# Designing a nanobody against a Thelazia callipaeda nuclear receptor domain-containing protein

The target is a nuclear receptor domain-containing protein from Thelazia callipaeda, possibly a single domain of it.

Target sequence: MVKKLCKICKRKATGRHYGVESCEACKCFFRRVAKSRVKYYCQNGGSCKIDLDKRSSCQACRFNLCIDAGMTFLRK

Starting nanobody, numbered sequentially along the chain: QVQLQESGGGLVQAGGSLRLSCAASERIPRDYIMGWFRQGPGKEREFAAAINWATGTTYYADSVKGRFTISRDNDKNTVYLQMNSLKPDDTAVYYCAAVSVLYADDPDDPSQWEYWGQGTQVTVSS

Predicted complex (target, then binder):
């Protein structure tokens, strides 16, 4: 089986979540943002690189990557 | 608060074309779906087309598929509906609408959509 990478963070993908090939961490992050309805704001111009191994990863940029990759709750 | 303004409606003969525009008063957030609904005489408001603002992914009702094309211009904060091969049954008030992908799972359900324009009349004569 060809190993697939998360389109958001490049870790190992576990499947398609919310319409996007992604890992469990990004799946749970997107669901958590939707439940909390918290708006995140980038303090560094909106182009932060996302590395889940580092504590300083920007949540706003991670959310925008989820959106730009196509994550939605739409059933189509 | 986002305000949506439709334009481009009018009278056209069957087989003709029209292009509708919908301008948003503020920058449309990345997480939004923009769409068009229509309401014909004596009918309920029905979904026609939608576009994911971030990805450009499009969705169409079966009744318009192949004849209508939705598109967007991010720089102009505007969504368009190109309507070709128009039929008398396409006669309706056309409404622009918007909702976040976080808050909707069925684009066909008008009650899930957050923002609405005032509508523009399209009349297709036989």
């Amino acid at each position: 089986m060809v190993k697939k990478l998360c389109k958001i963070c490049k870790r190992k993908a576990t499947g398609r979540h919310y319409g996007v090939e992604s890992c469990e961490a990004c799946k749970c992050f997107f669901r958590r943002v939707a439940k909390s309805r918290v708006k995140y704001y980038c303090q560094n111009g909106g182009s932060c690189k996302i590395d889940l191994d580092k504590r300083s990863s920007c949540q706003a940029c991670r959310f925008n990557l989820c959106i730009d990759a196509g994550m939605t709750f739409l059933r189509k | 608060q986002v305000q949506l303004q439709e334009s481009g409606g009018g009278l056209v003969q069957a087989g003709g074309s029209l292009r509708l525009s919908c301008a948003a008063s503020e920058r449309i957030p990345r997480d939004y779906i923009m769409g068009w609904f229509r309401q014909g005489p004596g009918k309920e408001r029905e979904f026609a087309a939608a576009i994911n603002w971030a990805t450009g992914t499009t969705y169409y009702a079966d009744s318009v598929k192949g004849r209508f094309t939705i598109s967007r211009d991010n720089d102009k904060n505007t969504v368009y509906l190109q309507m070709n091969s128009l039929k008398p049954d396409d006669t309706a008030v056309y409404y622009c609408a918007a909702v976040s992908v976080l808050y909707a799972d069925d684009p066909d359900d008008p009650s899930q959509w957050e923002y609405w324009g005032q509508g523009t009349q399209v009349t297709v004569s036989s």

All structures and binding outcomes here are computer predictions, not measurements.

## L102G and Y103R

The first mutant changes two neighbors in the binder's CDR3. L102 rests against target F30, A34 and F63, while Y103 lies against target R37.

The mutant is predicted to bind more tightly and becomes the current lead, so both changes carry forward. G102 only grazes target A34, K35 and F73, and R103 finds no lasting partner. Binder V101 trades target T72 for F30, and binder A54 loses target I67. Removing the leucine may let the loop settle differently, but the contacts do not clearly explain the gain, and neither change can be credited alone.

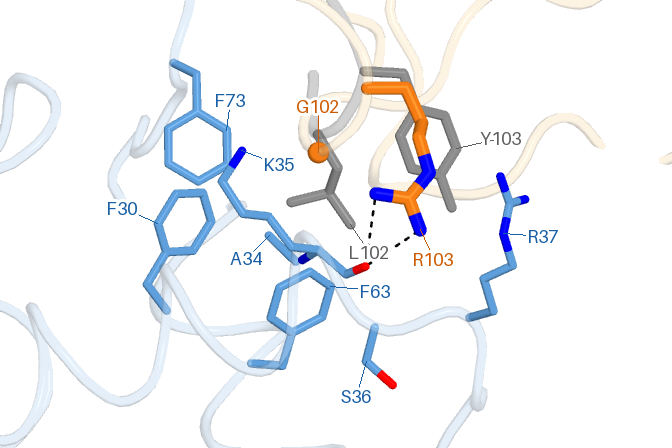
L102G and Y103R near target F30, A34, R37 and F63, with old side chains in gray, new ones in orange and target residues in blue. Each close-up shows one of several predicted models, with close polar atoms joined by dashes; the text follows the consensus of the predictions, so the two can differ.

## D105T

Binder D105, in CDR3, touches target F73 and forms a backbone-to-backbone hydrogen bond with target R75.

With threonine here, predicted binding is essentially unchanged, and the current lead stays. T105 gives up F73 but keeps the hydrogen bond, while binder P107 picks up target L74. A bond between backbones needs no particular side chain, which may be why the swap is tolerated.

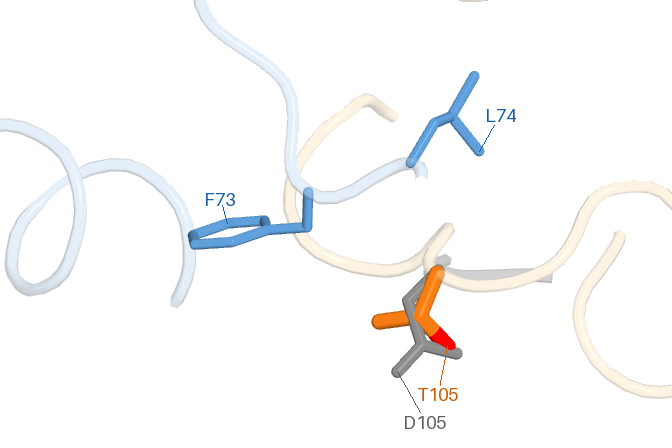
D105T beside target F73 and L74.

## D106E

The next CDR3 residue, D106, makes only glancing contact with target L74. Glutamate keeps its charge and adds one carbon.

This mutant comes out behind in the prediction and is set aside. E106 brushes target L74 and R75 without forming a salt bridge, and binder P107 gains L74. These small shifts offer no clear reason for the decline.

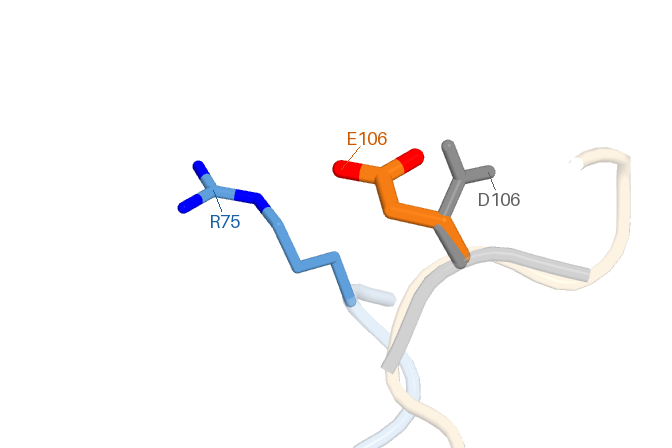
D106E near target R75.

## Y59G and D105E

Y59, in the binder's CDR2, leans on target L74. It becomes glycine, while D105, with its F73 contact and backbone bond to R75 on the target, becomes glutamate.

The pair is expected to reduce affinity sharply and is dropped. The model cannot place the mutant reliably, so there are no new contacts to read. Since position 105 tolerates threonine, losing the aromatic ring at 59 is the likelier cause, although glutamate could contribute.

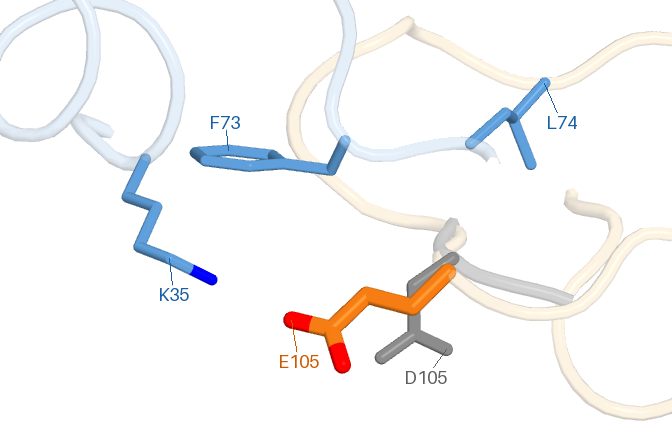
D105E with target K35, F73 and L74.

## D31L

In CDR1, binder D31 forms a salt bridge with target K39 and also touches target F63 and I67.

Leucine is computed to be strongly unfavorable, with no dependable binding arrangement, and D31 stays. A nonpolar side chain might seem suited to F63 and I67, but it cannot pair with a lysine. The result suggests that the charge or compact shape of aspartate matters more than extra hydrophobic surface.

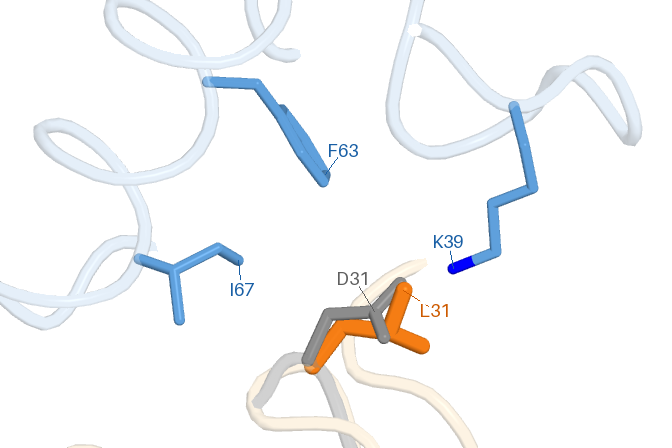
D31L among target K39, F63 and I67.

## I33R and A54W

Binder I33, in CDR1, contacts target L74, and A54, in CDR2, lightly touches target I67 and D68. Both receive much larger side chains.

The mutant is far inferior by the score, and neither change is kept. Its position on the target is uncertain. Arginine would put a charge beside nonpolar L74, and tryptophan may not fit where alanine sits. Either could be responsible.

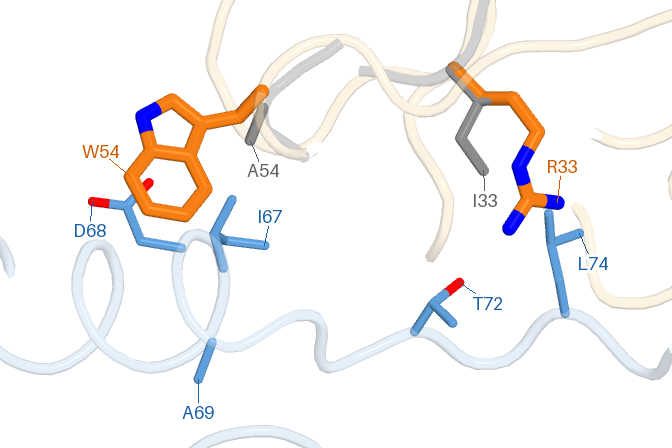
I33R and A54W laid onto the current lead's pose, near target I67, D68, T72 and L74.

## A54V and Y59T

Both changes fall in the binder's CDR2. A54, at the edge of target I67 and D68, grows to valine, and Y59, against target L74, shrinks to threonine.

Binding is predicted to be much weaker, so the current lead stands. No trustworthy complex emerges. This mutant shares one feature with the Y59G pair, a lost ring at 59, and another with the A54W pair, added bulk at 54. It cannot separate those explanations.

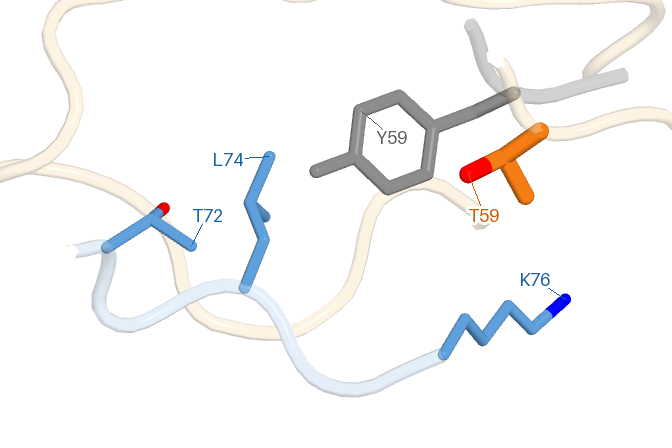
Y59T near target T72, L74 and K76.

## A104I

Binder A104, in CDR3, only just reaches target F73 and L74.

Isoleucine is expected to enhance affinity, and this mutant becomes the current lead, carrying G102, R103 and I104. The new side chain sits firmly against target L74. Binder A54 regains target I67 and V101 regains target T72, while binder I33 loses L74. The benefit belongs to this single change, probably because a larger hydrophobic group covers leucine surface that alanine could hardly reach.

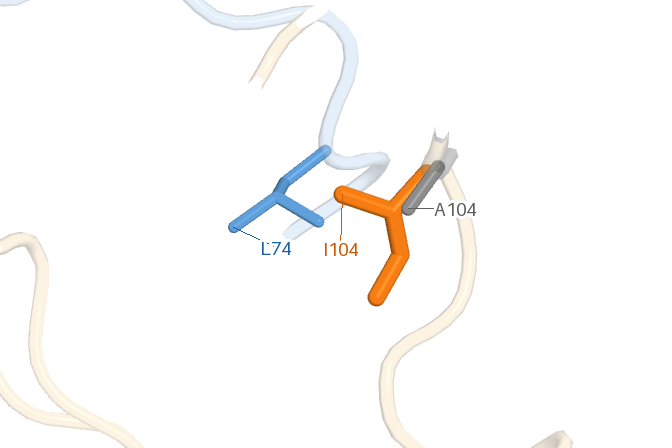
A104I beside target L74.

## V101H

V101, in the binder's CDR3, nestles among target F30, I67 and T72.

The histidine mutant falls far behind in the prediction and is discarded. H101 keeps I67 and hydrogen-bonds to the backbone of target M71, but loses F30 and T72. Binder I33 returns to target L74. The site appears to suit a compact, nonpolar side chain, and the new hydrogen bond seems not to repay the lost packing.

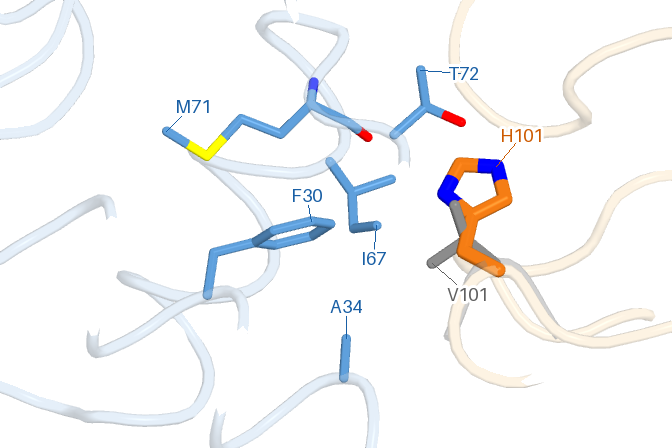
V101H among target F30, I67, M71 and T72.

## G102L and R103K

Binder G102, which skims target A34, K35 and F73, returns to leucine. R103, whose positive charge lies near that of target R37, becomes lysine.

Together the changes are computed to be unfavorable, and neither carries forward. L102 recovers target F30, A34 and F63, and K103 touches R37 with the charges still alike. Meanwhile, binder V101 loses target I67. Leucine may gain its contacts at the expense of its neighbor's fit. That would agree with the first mutant, but position 103 again changes at the same time.

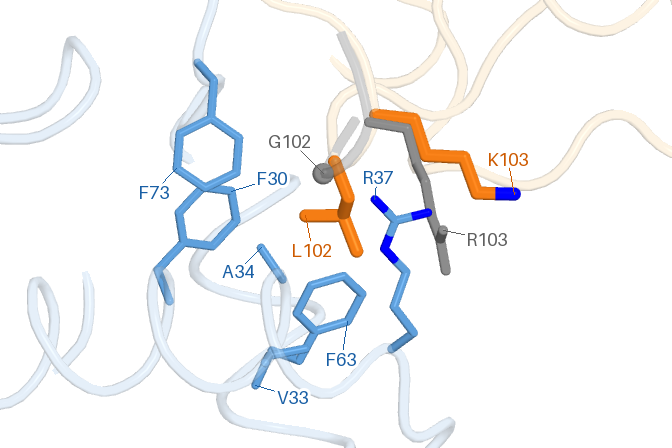
G102L and R103K near target F30, A34, R37 and F63.

## T55P

Binder T55, in CDR2, makes faint contact with target I67, D68 and G70.

Proline scores about level with the current lead and is not adopted. P55 settles against target G70, and binder I33 gains target L74. However, binder R30 loses target N64 and I67, and A54 also loses I67. The gains and losses may roughly cancel.

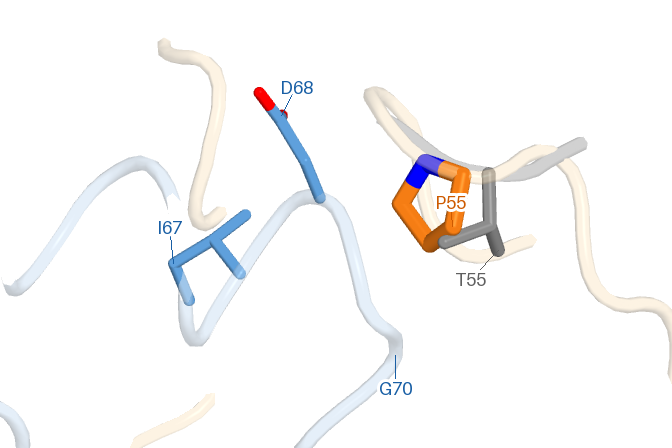
T55P near target I67, D68 and G70.

## G102Y

This mutant changes binder G102 alone, putting an aromatic ring where glycine grazes target A34, K35 and F73.

It is predicted to bind far more weakly, so glycine remains. The model finds no convincing way to dock it. Tyrosine may be too large for the space beside the target helix bearing A34 and K35, or the loop may need glycine's backbone freedom.

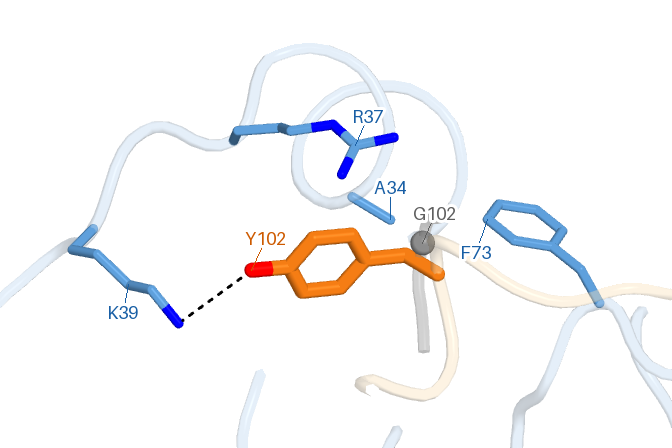
G102Y with target A34, R37, K39 and F73.

## Y59W and D106E

Binder Y59, against target L74, becomes tryptophan. D106, which brushes target L74 and R75, becomes glutamate.

The prediction shows little difference, and the current lead is retained. W59 preserves the L74 contact, and E106 only skims that residue. Binder A54 loses target I67, and binder D105 loses the salt bridge it makes with target R75 in the current lead. Another aromatic ring seems acceptable at 59. It might even offset a cost from D106E, but that cost was seen in an earlier lead and W59 is not tested alone.

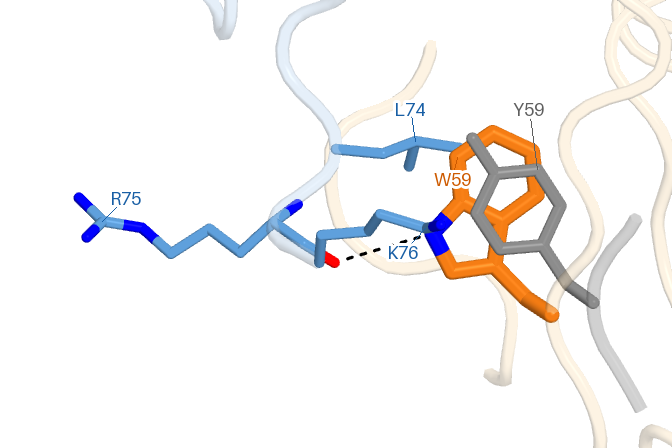
Y59W beside target L74, R75 and K76.

## Y59E and I104A

Binder Y59 and I104 both press against target L74. The first becomes glutamate and the second returns to alanine.

By the score this mutant is greatly inferior, and it is set aside. E59 contacts target K76 instead of L74, and A104 hardly reaches target F73 and L74. Binder I33 regains L74, but V101 loses target I67 and D105 loses its salt bridge to target R75. Taking both hydrophobic side chains off L74 is a plausible cause. Undoing A104I should cost something by itself, so the share due to glutamate is uncertain.

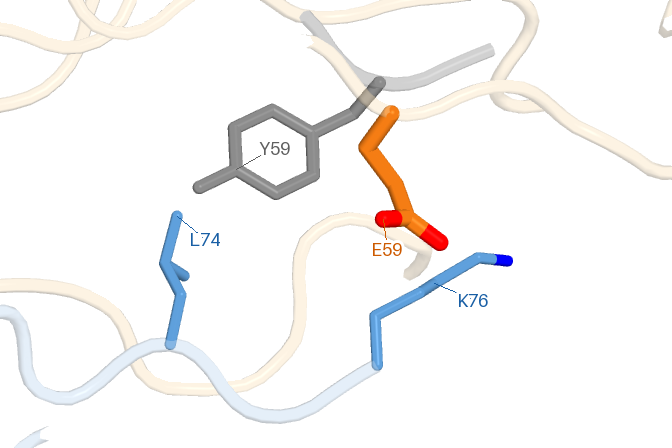
Y59E near target L74 and K76.

## A54P

In the current lead, binder A54 in CDR2 rests against target I67.

Proline is expected to reduce affinity, and alanine stays. P54 still touches I67, and binder I33 gains target L74, so the contacts do not account for the loss. Proline may constrain the loop awkwardly or crowd a position where valine and tryptophan also appear in lower-scoring mutants.

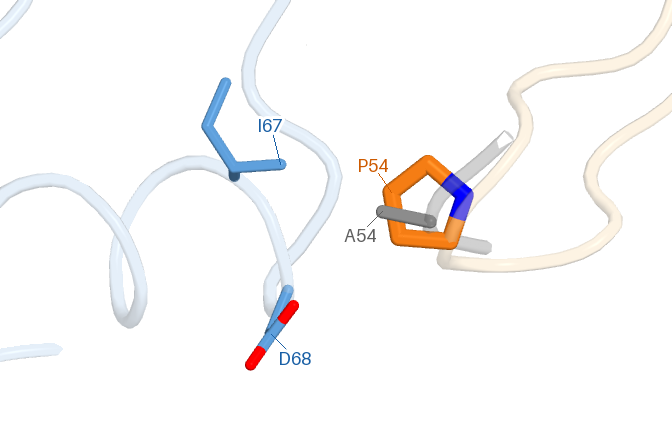
A54P beside target I67 and D68.

## G102E

Binder G102, in light contact with target A34, K35 and F73, now becomes a negatively charged glutamate.

The change is computed to be highly unfavorable and is not kept. E102 lies against target A34 and F73 and has a backbone hydrogen bond with K35. Binder R103 is no longer near target R37, but V101 loses target I67, as it does in the G102L pair. Leucine, tyrosine and glutamate differ widely in chemistry, so the simplest inference is that a sizable side chain here disturbs how the loop fits.

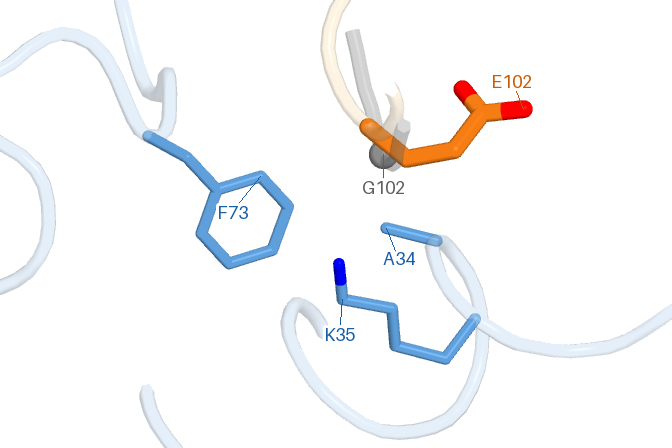
G102E near target A34, K35 and F73.

## The final design

The best design overall is the A104I mutant, which differs from the start by L102G, Y103R and A104I. It is predicted to bind much more tightly than the starting nanobody, with moderate confidence in the modelled interface.

Final sequence: QVQLQESGGGLVQAGGSLRLSCAASERIPRDYIMGWFRQGPGKEREFAAAINWATGTTYYADSVKGRFTISRDNDKNTVYLQMNSLKPDDTAVYYCAAVSVGRIDDPDDPSQWEYWGQGTQVTVSS

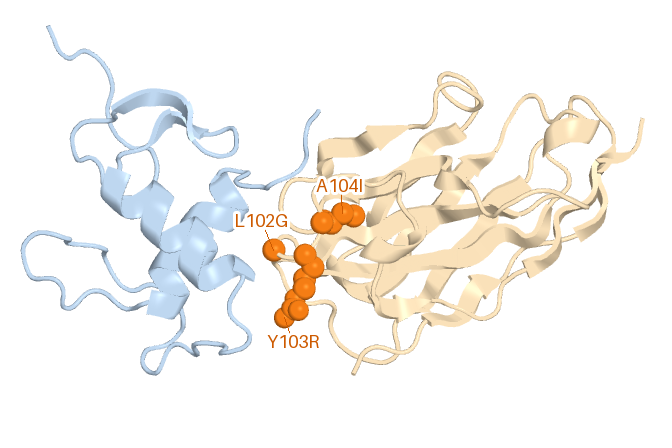
The whole final complex, with the target in pale blue, the binder in pale orange and the side chains that differ from the start as orange spheres.

## What this target wants from a binder

The predictions favor hydrophobic cover for two areas of the target. At target L74, they favor isoleucine at binder position 104 and, less directly, an aromatic ring at 59. Among target F30, I67 and T72, they favor a compact nonpolar residue such as V101, with a small alanine at 54 also meeting I67. Glycine is preferred at 102. R103 accompanies it, but has no demonstrated benefit of its own and sits near the like-charged target R37.

Charged binder residues complete the modelled interface. R30 lies against target N64 and I67 and forms a salt bridge with D68, though it is never varied. D31 touches target F63 and I67 and is strongly preferred to leucine. D105 contacts target F73 and holds R75 through a salt bridge and a backbone hydrogen bond, although threonine serves about as well in an earlier lead.

The predictions argue against sizable side chains at 102, histidine at 101, leucine at 31 and proline at 54. With less certainty, they also discourage bulk at 54, arginine at 33, glutamate at 106 and removing the ring at 59.